Q: The target is an Arm DNA-binding domain-containing protein from Sphingomonadaceae.

Target sequence: MAMPTTTINQRTVDRCWTNSRELLLWDDILRGFGVRVTGTGTKAYVFQYRLGGRESRTRRYTIGRHGSPWNATKARSEAERLAQMVASKQELEVRVVSF

Starting antibody Fv: VH: DVQLQESGPSLVKPSQTLSLTCSVTGDSLTFKRWSWIRKFPGNRLEYMGFVRGDGSAGYNPSLKSRISITRDTSKNQYYLDLNSVTTEDTATYYCANPLGSYWGQGTLVTVSA VL: DIVLTQSPATLSVTPGNSVSLSCRASQSVDSDLHWYQQKSHESPRLLIKYASKLESGIPSRFSGSGSGTDFTLSINSVETEDFGMYFCQQIDEGYSTFGGGTKLEIK

Co-folded model of the target and the binder:
């Protein structure tokens, strides 16, 4: 199933909306970064990731609600930090195995 | 880790279609946008367009009538087709990932009779 | 259509001195403005993303500032390895654009 994608920035977040209960839009620059929009217009930034292999569960972390202090720029910075943390765990696991 | 490599002809005749392939290793096409960018002899860069993993694309308005960017997720490749080329399309063509963190080496394409 | 205008077109500098390169957008791009260096016979290299965030592995003498329409790339104490072309880029939903570039050359 294709998931809705956009480029998450101030303009796209300001303009996003849904008639449904919820819409989840995914960033086309940073894998796992997204914004959740409710039918009442509430917007929250999320980061979705997996730790480890095929059988690991997909996790979704809520960064914060769009507004103060979170905007698209700050939320992206936090998502990049989270992505680095996830990548570092993968690298550490590979290094241990290959010793 | 992520590598991009352009392939295709280095010489194309005017009025023909320029077709290039970008082969991507170390990352999947599915979750990001993937770009084509060219550098003209005067060192000017032009963003040509992108394709997303779902096949949707965005194009530079100056090229929109003659450009197509597509992908094949099973081969992890994406493609540039530029129709009706002229000598003004002579440039070094690059494939790149989002924000241009990874670039191919570039391939010079010359358009001449 | 967002036009990025870079100035100056060419900037001559003696190594050790500091310089600033300008990029002006025709409409607000918020902080979605990125800077690249391209040396002769090389692919472009990302220096600064989102106006002011230094990319990993890039020397700290590079810095970026600005938001909205006016952006600056600063290089403190230019080194001989820094000469080449510098480009700004904006990224939007529909596509992206580059500025015309600034050539940084040794004086």
């Amino acid at each position: 199933m294709a998931m809705p994608t956009t480029t998450i920035n101030q303009r796209t977040v300001d303009r996003c909306w849904t008639n449904s209960r919820e819409l989840l839009l995914w960033d086309d620059i940073l894998r796992g970064f997204g914004v959740r929009v409710t039918g009442t217009g509430t917007k929250a930034y999320v980061f979705q990731y997996r730790l480890g292999g095929r059988e690991s569960r997909t996790r979704r972390y809520t960064i914060g609600r769009h507004g103060s202090p979170w905007n698209a720029t700050k939320a992206r910075s936090e998502a990049e930090r989270l992505a680095q943390m996830v990548a570092s765990k993968q690298e550490l696991e590979v290094r241990v195995v290959s010793f | 880790d992520v590598q991009l490599q352009e392939s295709g002809p280095s010489l194309v005749k005017p009025s023909q279609t320029l077709s290039l392939t970008c082969s991507v290793t170390g990352d999947s096409l599915t979750f990001k946008r993937w770009s084509w960018i060219r550098k003209f002899p005067g060192n000017r860069l032009e963003y040509m367009g992108f394709v997303r993993g779902d096949g949707s694309a965005g194009y530079n308005p100056s090229l929109k009538s003659r450009i197509s960017i597509t992908r094949d997720t099973s081969k992890n490749q994406y493609y540039l087709d530029l129709n009706s080329v002229t000598t003004e399309d002579t440039a070094t063509y690059y494939c790149a990932n989002p924000l241009g963190s990874y670039w191919g080496q570039g391939t010079l394409v010359t358009v001449s009779a | 259509d967002i036009v990025l205008t870079q100035s100056p077109a060419t900037l001559s500098v003696t190594p050790g001195n500091s310089v600033s390169l300008s990029c002006r957008a025709s409409q607000s791009v918020d902080s979605d403005l990125h800077w690249y260096q391209q040396k002769s016979h090389e692919s472009p290299r990302l220096l600064i993303k989102y106006a002011s965030k230094l990319e990993s592995g890039i020397p700290s003498r590079f810095s970026g500032s600005g938001s909205g329409t006016d952006f600056t790339l600063s290089i403190n104490s230019v080194e001989t390895e820094d000469f080449g072309m510098y480009f700004c880029q904006q990224i939007d939903e529909g596509y992206s654009t580059f500025g015309g570039g600034t050539k940084l050359e040794i004086k």

A: All structures and binding outcomes here are computed predictions, not measurements.

Q: Each chain is numbered sequentially, with H: and L: marking the antibody's heavy and light chains and target residues unprefixed. The first design puts tyrosine in place of H:Arg52, which salt-bridges Asp28, and glutamine in place of L:Asp30, which contacts Gln10 and pairs with Arg11. How does its affinity compare with the starting reference?

A: It is predicted to fall far short. No reliable pose emerges. Removing two salt bridges is a plausible cause, though their effects cannot be separated.

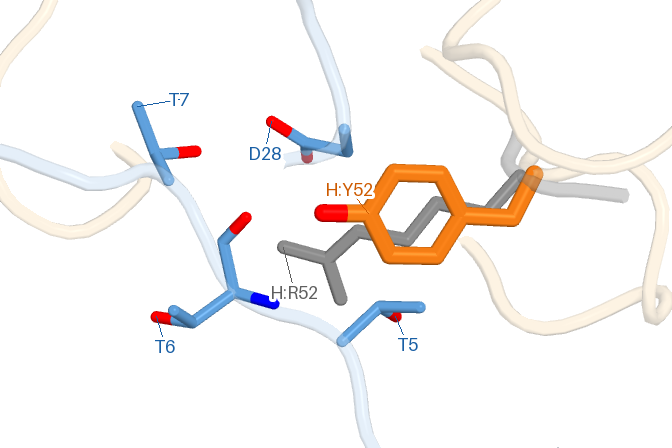
Tyrosine in place of H:Arg52, overlaid on the reference pose near Thr5, Thr6, Thr7 and Asp28, with the old side chain gray, the new one orange and target residues blue. Dashes in these pictures mark polar contacts in a single prediction; the text goes by what most predictions agree on, which may be fewer bonds.

Q: Is the binder improved by aspartate in place of L:Ser31, which grazes Thr73?

A: It appears not; predicted binding worsens sharply. The complex cannot be modelled with confidence, and so slight an original contact does not explain the loss.

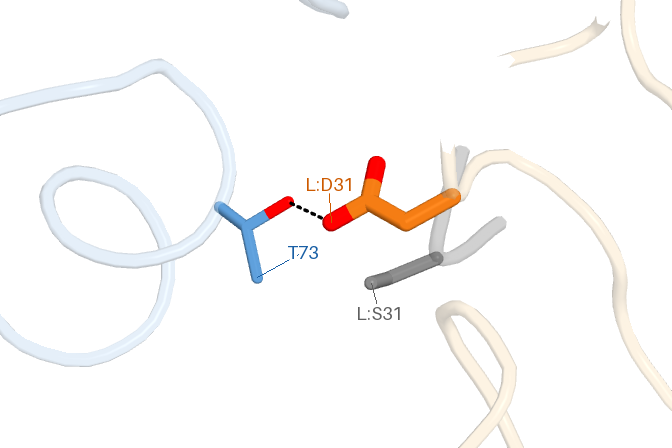
Aspartate in place of L:Ser31, beside Thr73.

Q: L:Lys49 salt-bridges Glu80, while L:Lys53 brushes Ser77. Which way does binding move with asparagine in place of L:Lys49 and threonine in place of L:Lys53?

A: Steeply downward in the prediction, with no dependable pose. Stripping positive charge from beside the acidic Glu80 may be responsible.

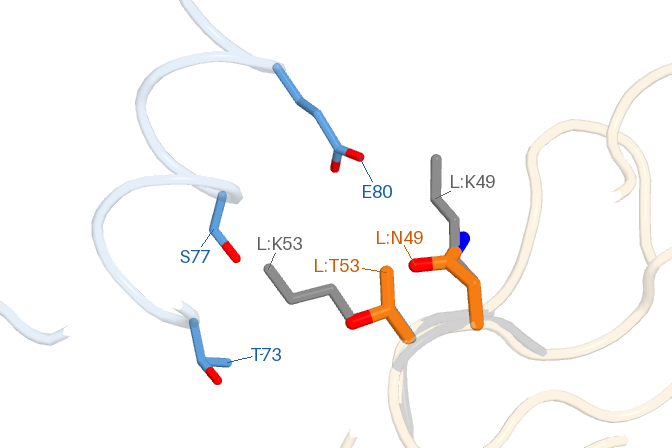
Asparagine in place of L:Lys49 and threonine in place of L:Lys53, overlaid on the reference pose near Thr73, Ser77 and Glu80.

Q: H:Arg33 hydrogen-bonds to Thr7 and holds Asp28 through packing, a salt bridge and a backbone hydrogen bond. Any benefit from asparagine in its place?

A: None. It is a large predicted liability, and its contacts are uncertain. Short, neutral asparagine probably cannot replace arginine's reach and charge.

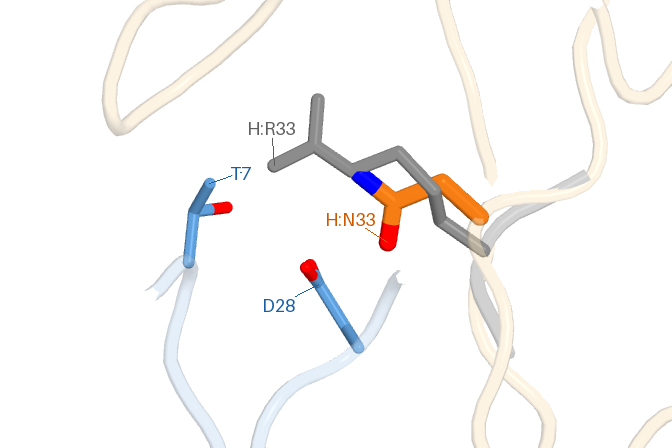
Asparagine in place of H:Arg33, overlaid on the reference pose near Thr7 and Asp28.

Q: L:Tyr50 lies against Arg76, on a target helix, and hydrogen-bonds to it. Does threonine in its place hurt binding?

A: Yes, predicted binding suffers badly, and no convincing pose results. Threonine keeps a hydroxyl, but presumably lacks the length and flat surface to engage Arg76.

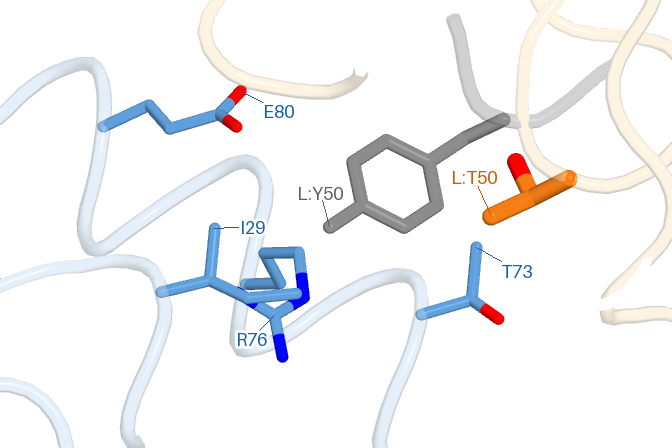
Threonine in place of L:Tyr50, with Ile29, Thr73, Arg76 and Glu80.

Q: H:Lys32, in CDR-H1, only skims Asp28 and Ile29. Is a design with leucine in its place predicted to bind more strongly?

A: Yes, it is, and it becomes the reference. Leucine nestles against Asp28, Ile29 and Arg31. Elsewhere, H:Asp27 gains a salt bridge to Arg31, L:Glu93 gains one to Arg15, and H:Arg33 meets Ile29. H:Phe31 leaves Arg31, and L:Glu93 loses its hydrogen bond to the Thr7 backbone. Leucine likely packs better along this target loop while removing a positive charge near Arg31.

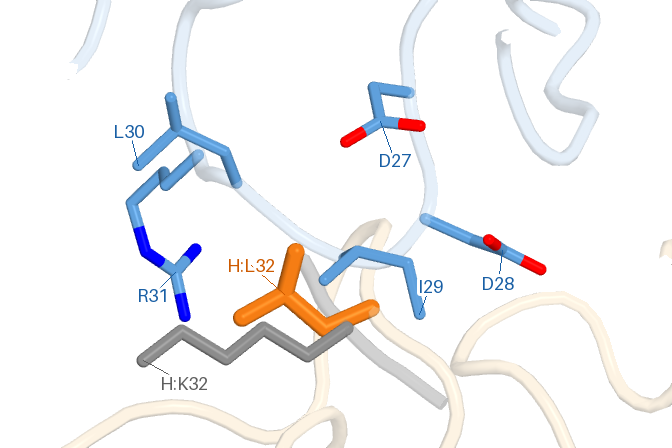
Leucine in place of H:Lys32, beside target residues Asp27 through Arg31.

Q: With H:Leu32 carried forward, H:Arg52 still pairs with Asp28, while L:Asp30 only grazes Gln10 and Arg11. How does a design with isoleucine in place of H:Arg52 and threonine in place of L:Asp30 compare?

A: Its computed binding falls far below the reference, without a trustworthy pose. Losing the Asp28 salt bridge is a likely contributor, but neither substitution is isolated.

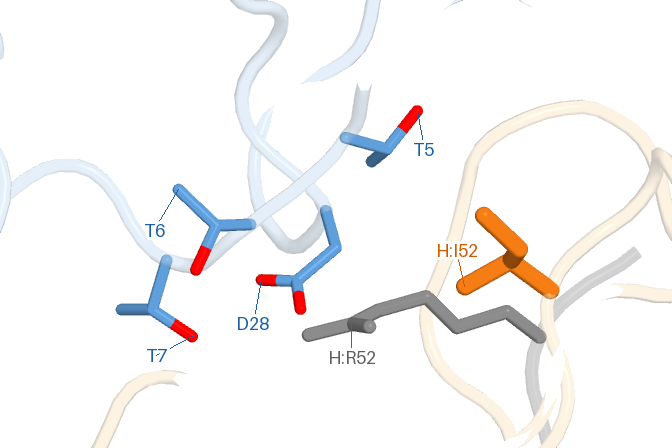
Isoleucine in place of H:Arg52, near Thr5, Thr6, Thr7 and Asp28.

Q: Is the binder improved by alanine in place of H:Arg33, which now contacts Ile29 as well as Thr7 and Asp28?

A: It appears not; modelled binding is much worse, and the pose is unresolved. A methyl group offers neither charge nor hydrogen bonding, which probably explains the drop.

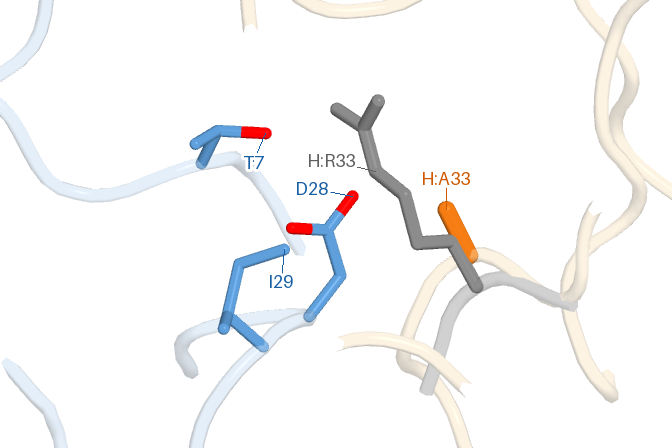
Alanine in place of H:Arg33, overlaid on the reference pose near Thr7, Asp28 and Ile29.

Q: Which way does binding move with serine in place of H:Asp54 and asparagine in place of L:Asp32? The aspartates lightly touch Thr5 and Asn9, respectively.

A: It stays about flat in the prediction, so the reference stands. Serine makes no lasting contact, and asparagine still just reaches Asn9. Neither charge seems to contribute much.

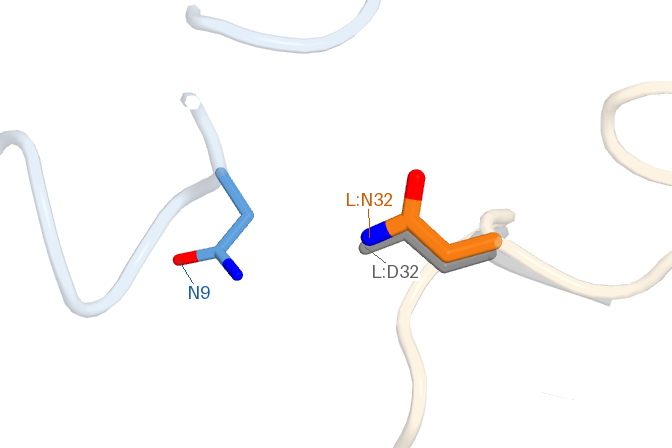
Asparagine in place of L:Asp32, beside Asn9.

Q: Any benefit from glutamate in place of H:Asp54, which grazes Thr5, together with glycine in place of H:Pro98, which rests on Ile29 from CDR-H3?

A: Yes, a predicted benefit, making this the new reference. Glutamate packs against Ala2 and hydrogen-bonds to Thr5, whereas glycine hardly meets Ile29. H:Leu32 and H:Arg33 also lose their Ile29 packing, and L:Glu93 its bridge to Arg15. Glutamate's extra reach may drive the gain, but glycine could contribute too.

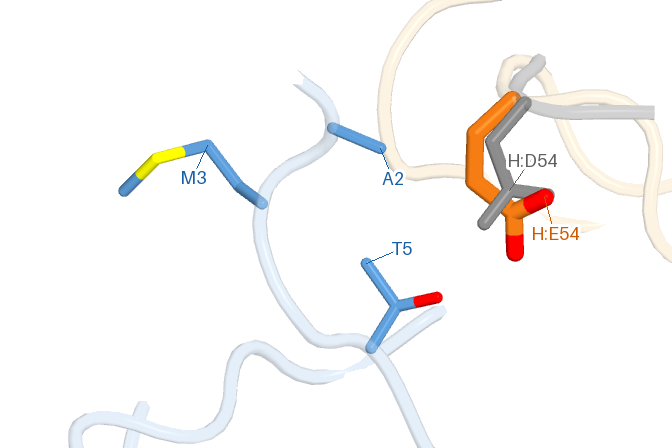
Glutamate in place of H:Asp54, near Ala2, Met3 and Thr5.

Q: On this reference, H:Arg33 still engages Thr7 and Asp28. Does threonine in its place hurt binding?

A: Yes, severely, according to the prediction. Threonine keeps the backbone hydrogen bond and packing with Asp28 and adds another hydrogen bond to it, but the salt bridge and Thr7 bond vanish. L:Glu93 also loses its packing against Thr7. As with asparagine and alanine, the missing length and charge seem decisive.

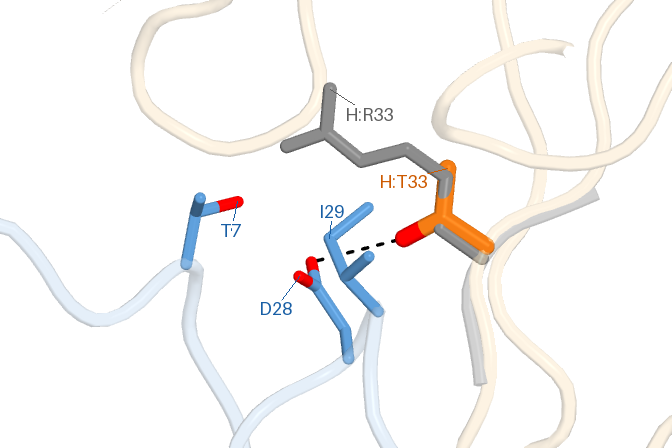
Threonine in place of H:Arg33, with Thr7, Asp28 and Ile29.

Q: L:Ser28 makes glancing contact with Arg11. Is glutamine in its place predicted to strengthen binding?

A: No, it appears comparable and is not kept. Glutamine also only brushes Arg11, suggesting a peripheral position.

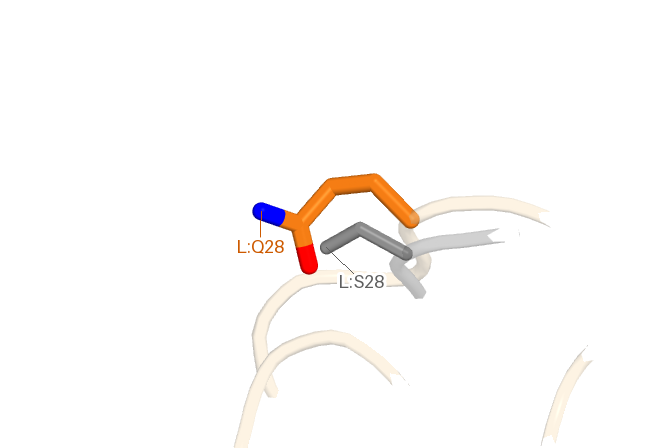
Glutamine in place of L:Ser28, with no target residue close enough to draw.

Q: H:Thr30 hydrogen-bonds to Arg31 through backbone and side chain, and H:Arg52 pairs with Asp28. How does a design with aspartate in place of H:Thr30 and leucine in place of H:Arg52 compare?

A: It falls short of the reference in predicted affinity. Aspartate retains only the backbone bond, and leucine lies against Thr5 and Asp28 without a salt bridge. L:Asp92 gains a hydrogen bond to Asn9, while L:Glu93 trades Thr7 packing for bonds to Thr6 and Arg15. These gains apparently fail to offset the lost heavy-chain interactions.

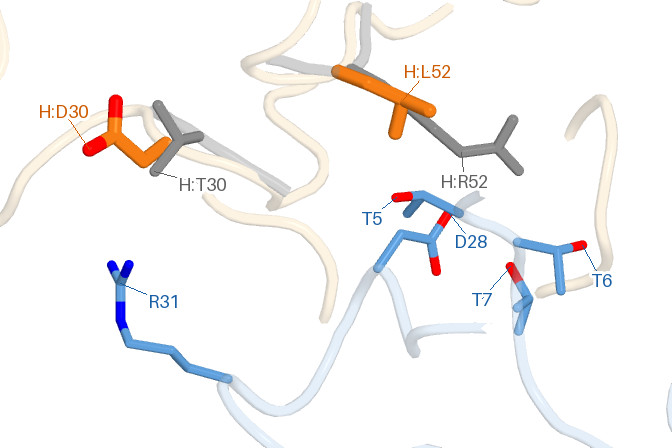
Leucine in place of H:Arg52 and aspartate in place of H:Thr30, near Thr5, Asp28 and Arg31.

Q: Is the binder improved by isoleucine in place of H:Gly98, which skims Ile29, plus asparagine in place of L:Tyr50, the partner of Arg76?

A: It appears not; expected binding drops greatly, leaving no reliable pose. Loss of the tyrosine ring would fit the earlier threonine result, though isoleucine might also crowd the interface.

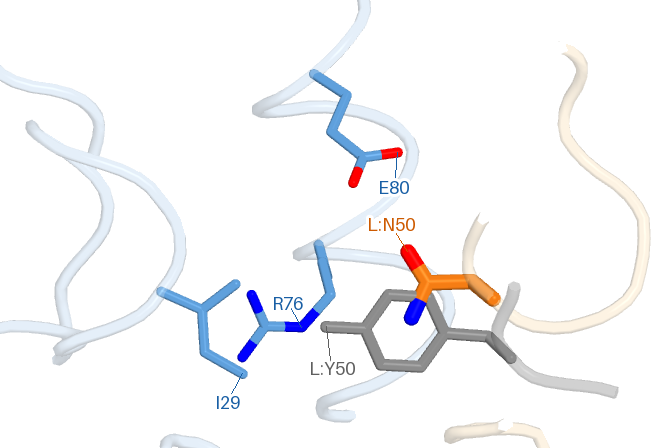
Asparagine in place of L:Tyr50, with Ile29, Arg76 and Glu80.

Q: Which way does binding move with tyrosine in place of L:Ser31, which grazes Thr73, and arginine in place of L:Lys49, which salt-bridges Glu80?

A: Predicted binding stays roughly level, and the reference is unchanged. Tyrosine settles against Thr73, arginine keeps the salt bridge, and H:Arg33 regains Ile29. Preserving the positive charge may explain the tolerance, while the added packing brings no evident gain.

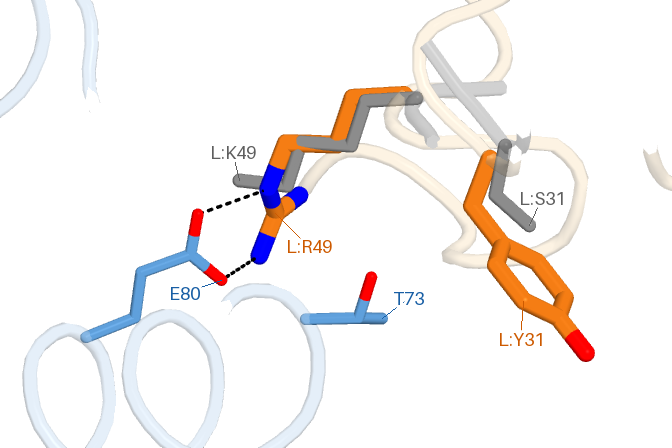
Arginine in place of L:Lys49 and tyrosine in place of L:Ser31, with Thr73 and Glu80.

Q: Which design is best overall?

A: The one with leucine in place of H:Lys32, glutamate in place of H:Asp54 and glycine in place of H:Pro98. It is predicted to bind far better than the start, with a confidently modelled interface.

Final sequence: VH: DVQLQESGPSLVKPSQTLSLTCSVTGDSLTFLRWSWIRKFPGNRLEYMGFVRGEGSAGYNPSLKSRISITRDTSKNQYYLDLNSVTTEDTATYYCANGLGSYWGQGTLVTVSA VL: DIVLTQSPATLSVTPGNSVSLSCRASQSVDSDLHWYQQKSHESPRLLIKYASKLESGIPSRFSGSGSGTDFTLSINSVETEDFGMYFCQQIDEGYSTFGGGTKLEIK

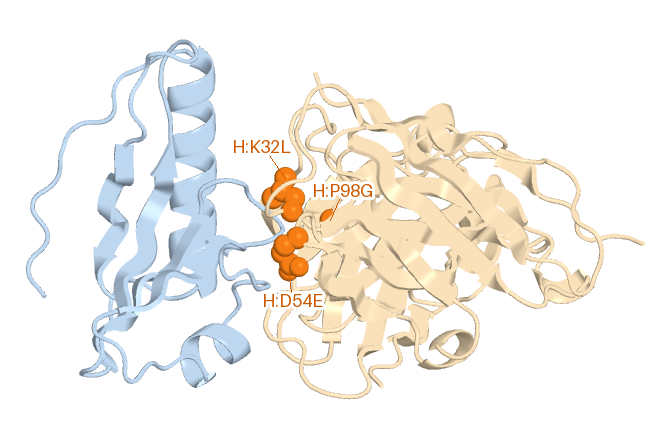
The final complex, with the target pale blue, the binder pale orange and side chains that differ from the start as orange spheres.

Q: What does this target want from a binder?

A: The predictions favor long, positive side chains around Asp28: H:Arg33 most clearly, and H:Arg52 on the evidence of paired substitutions. Beside them, they prefer nonpolar H:Leu32 to lysine, with H:Asp27 and H:Thr30 engaging Arg31. H:Glu54, reaching Ala2 and Thr5, is favored together with H:Gly98.

On the light chain, they favor aromatic L:Tyr50 against Arg76 and positive charge facing Glu80, supplied in the final design by L:Lys49 and L:Lys53. Acidic L:Asp92 pairs with Arg11, though no substitution tests it.

They argue against shortening or neutralizing the Asp28 partners, removing both positive charges near Glu80, exchanging L:Tyr50 for a small polar residue, or putting aspartate in place of L:Ser31.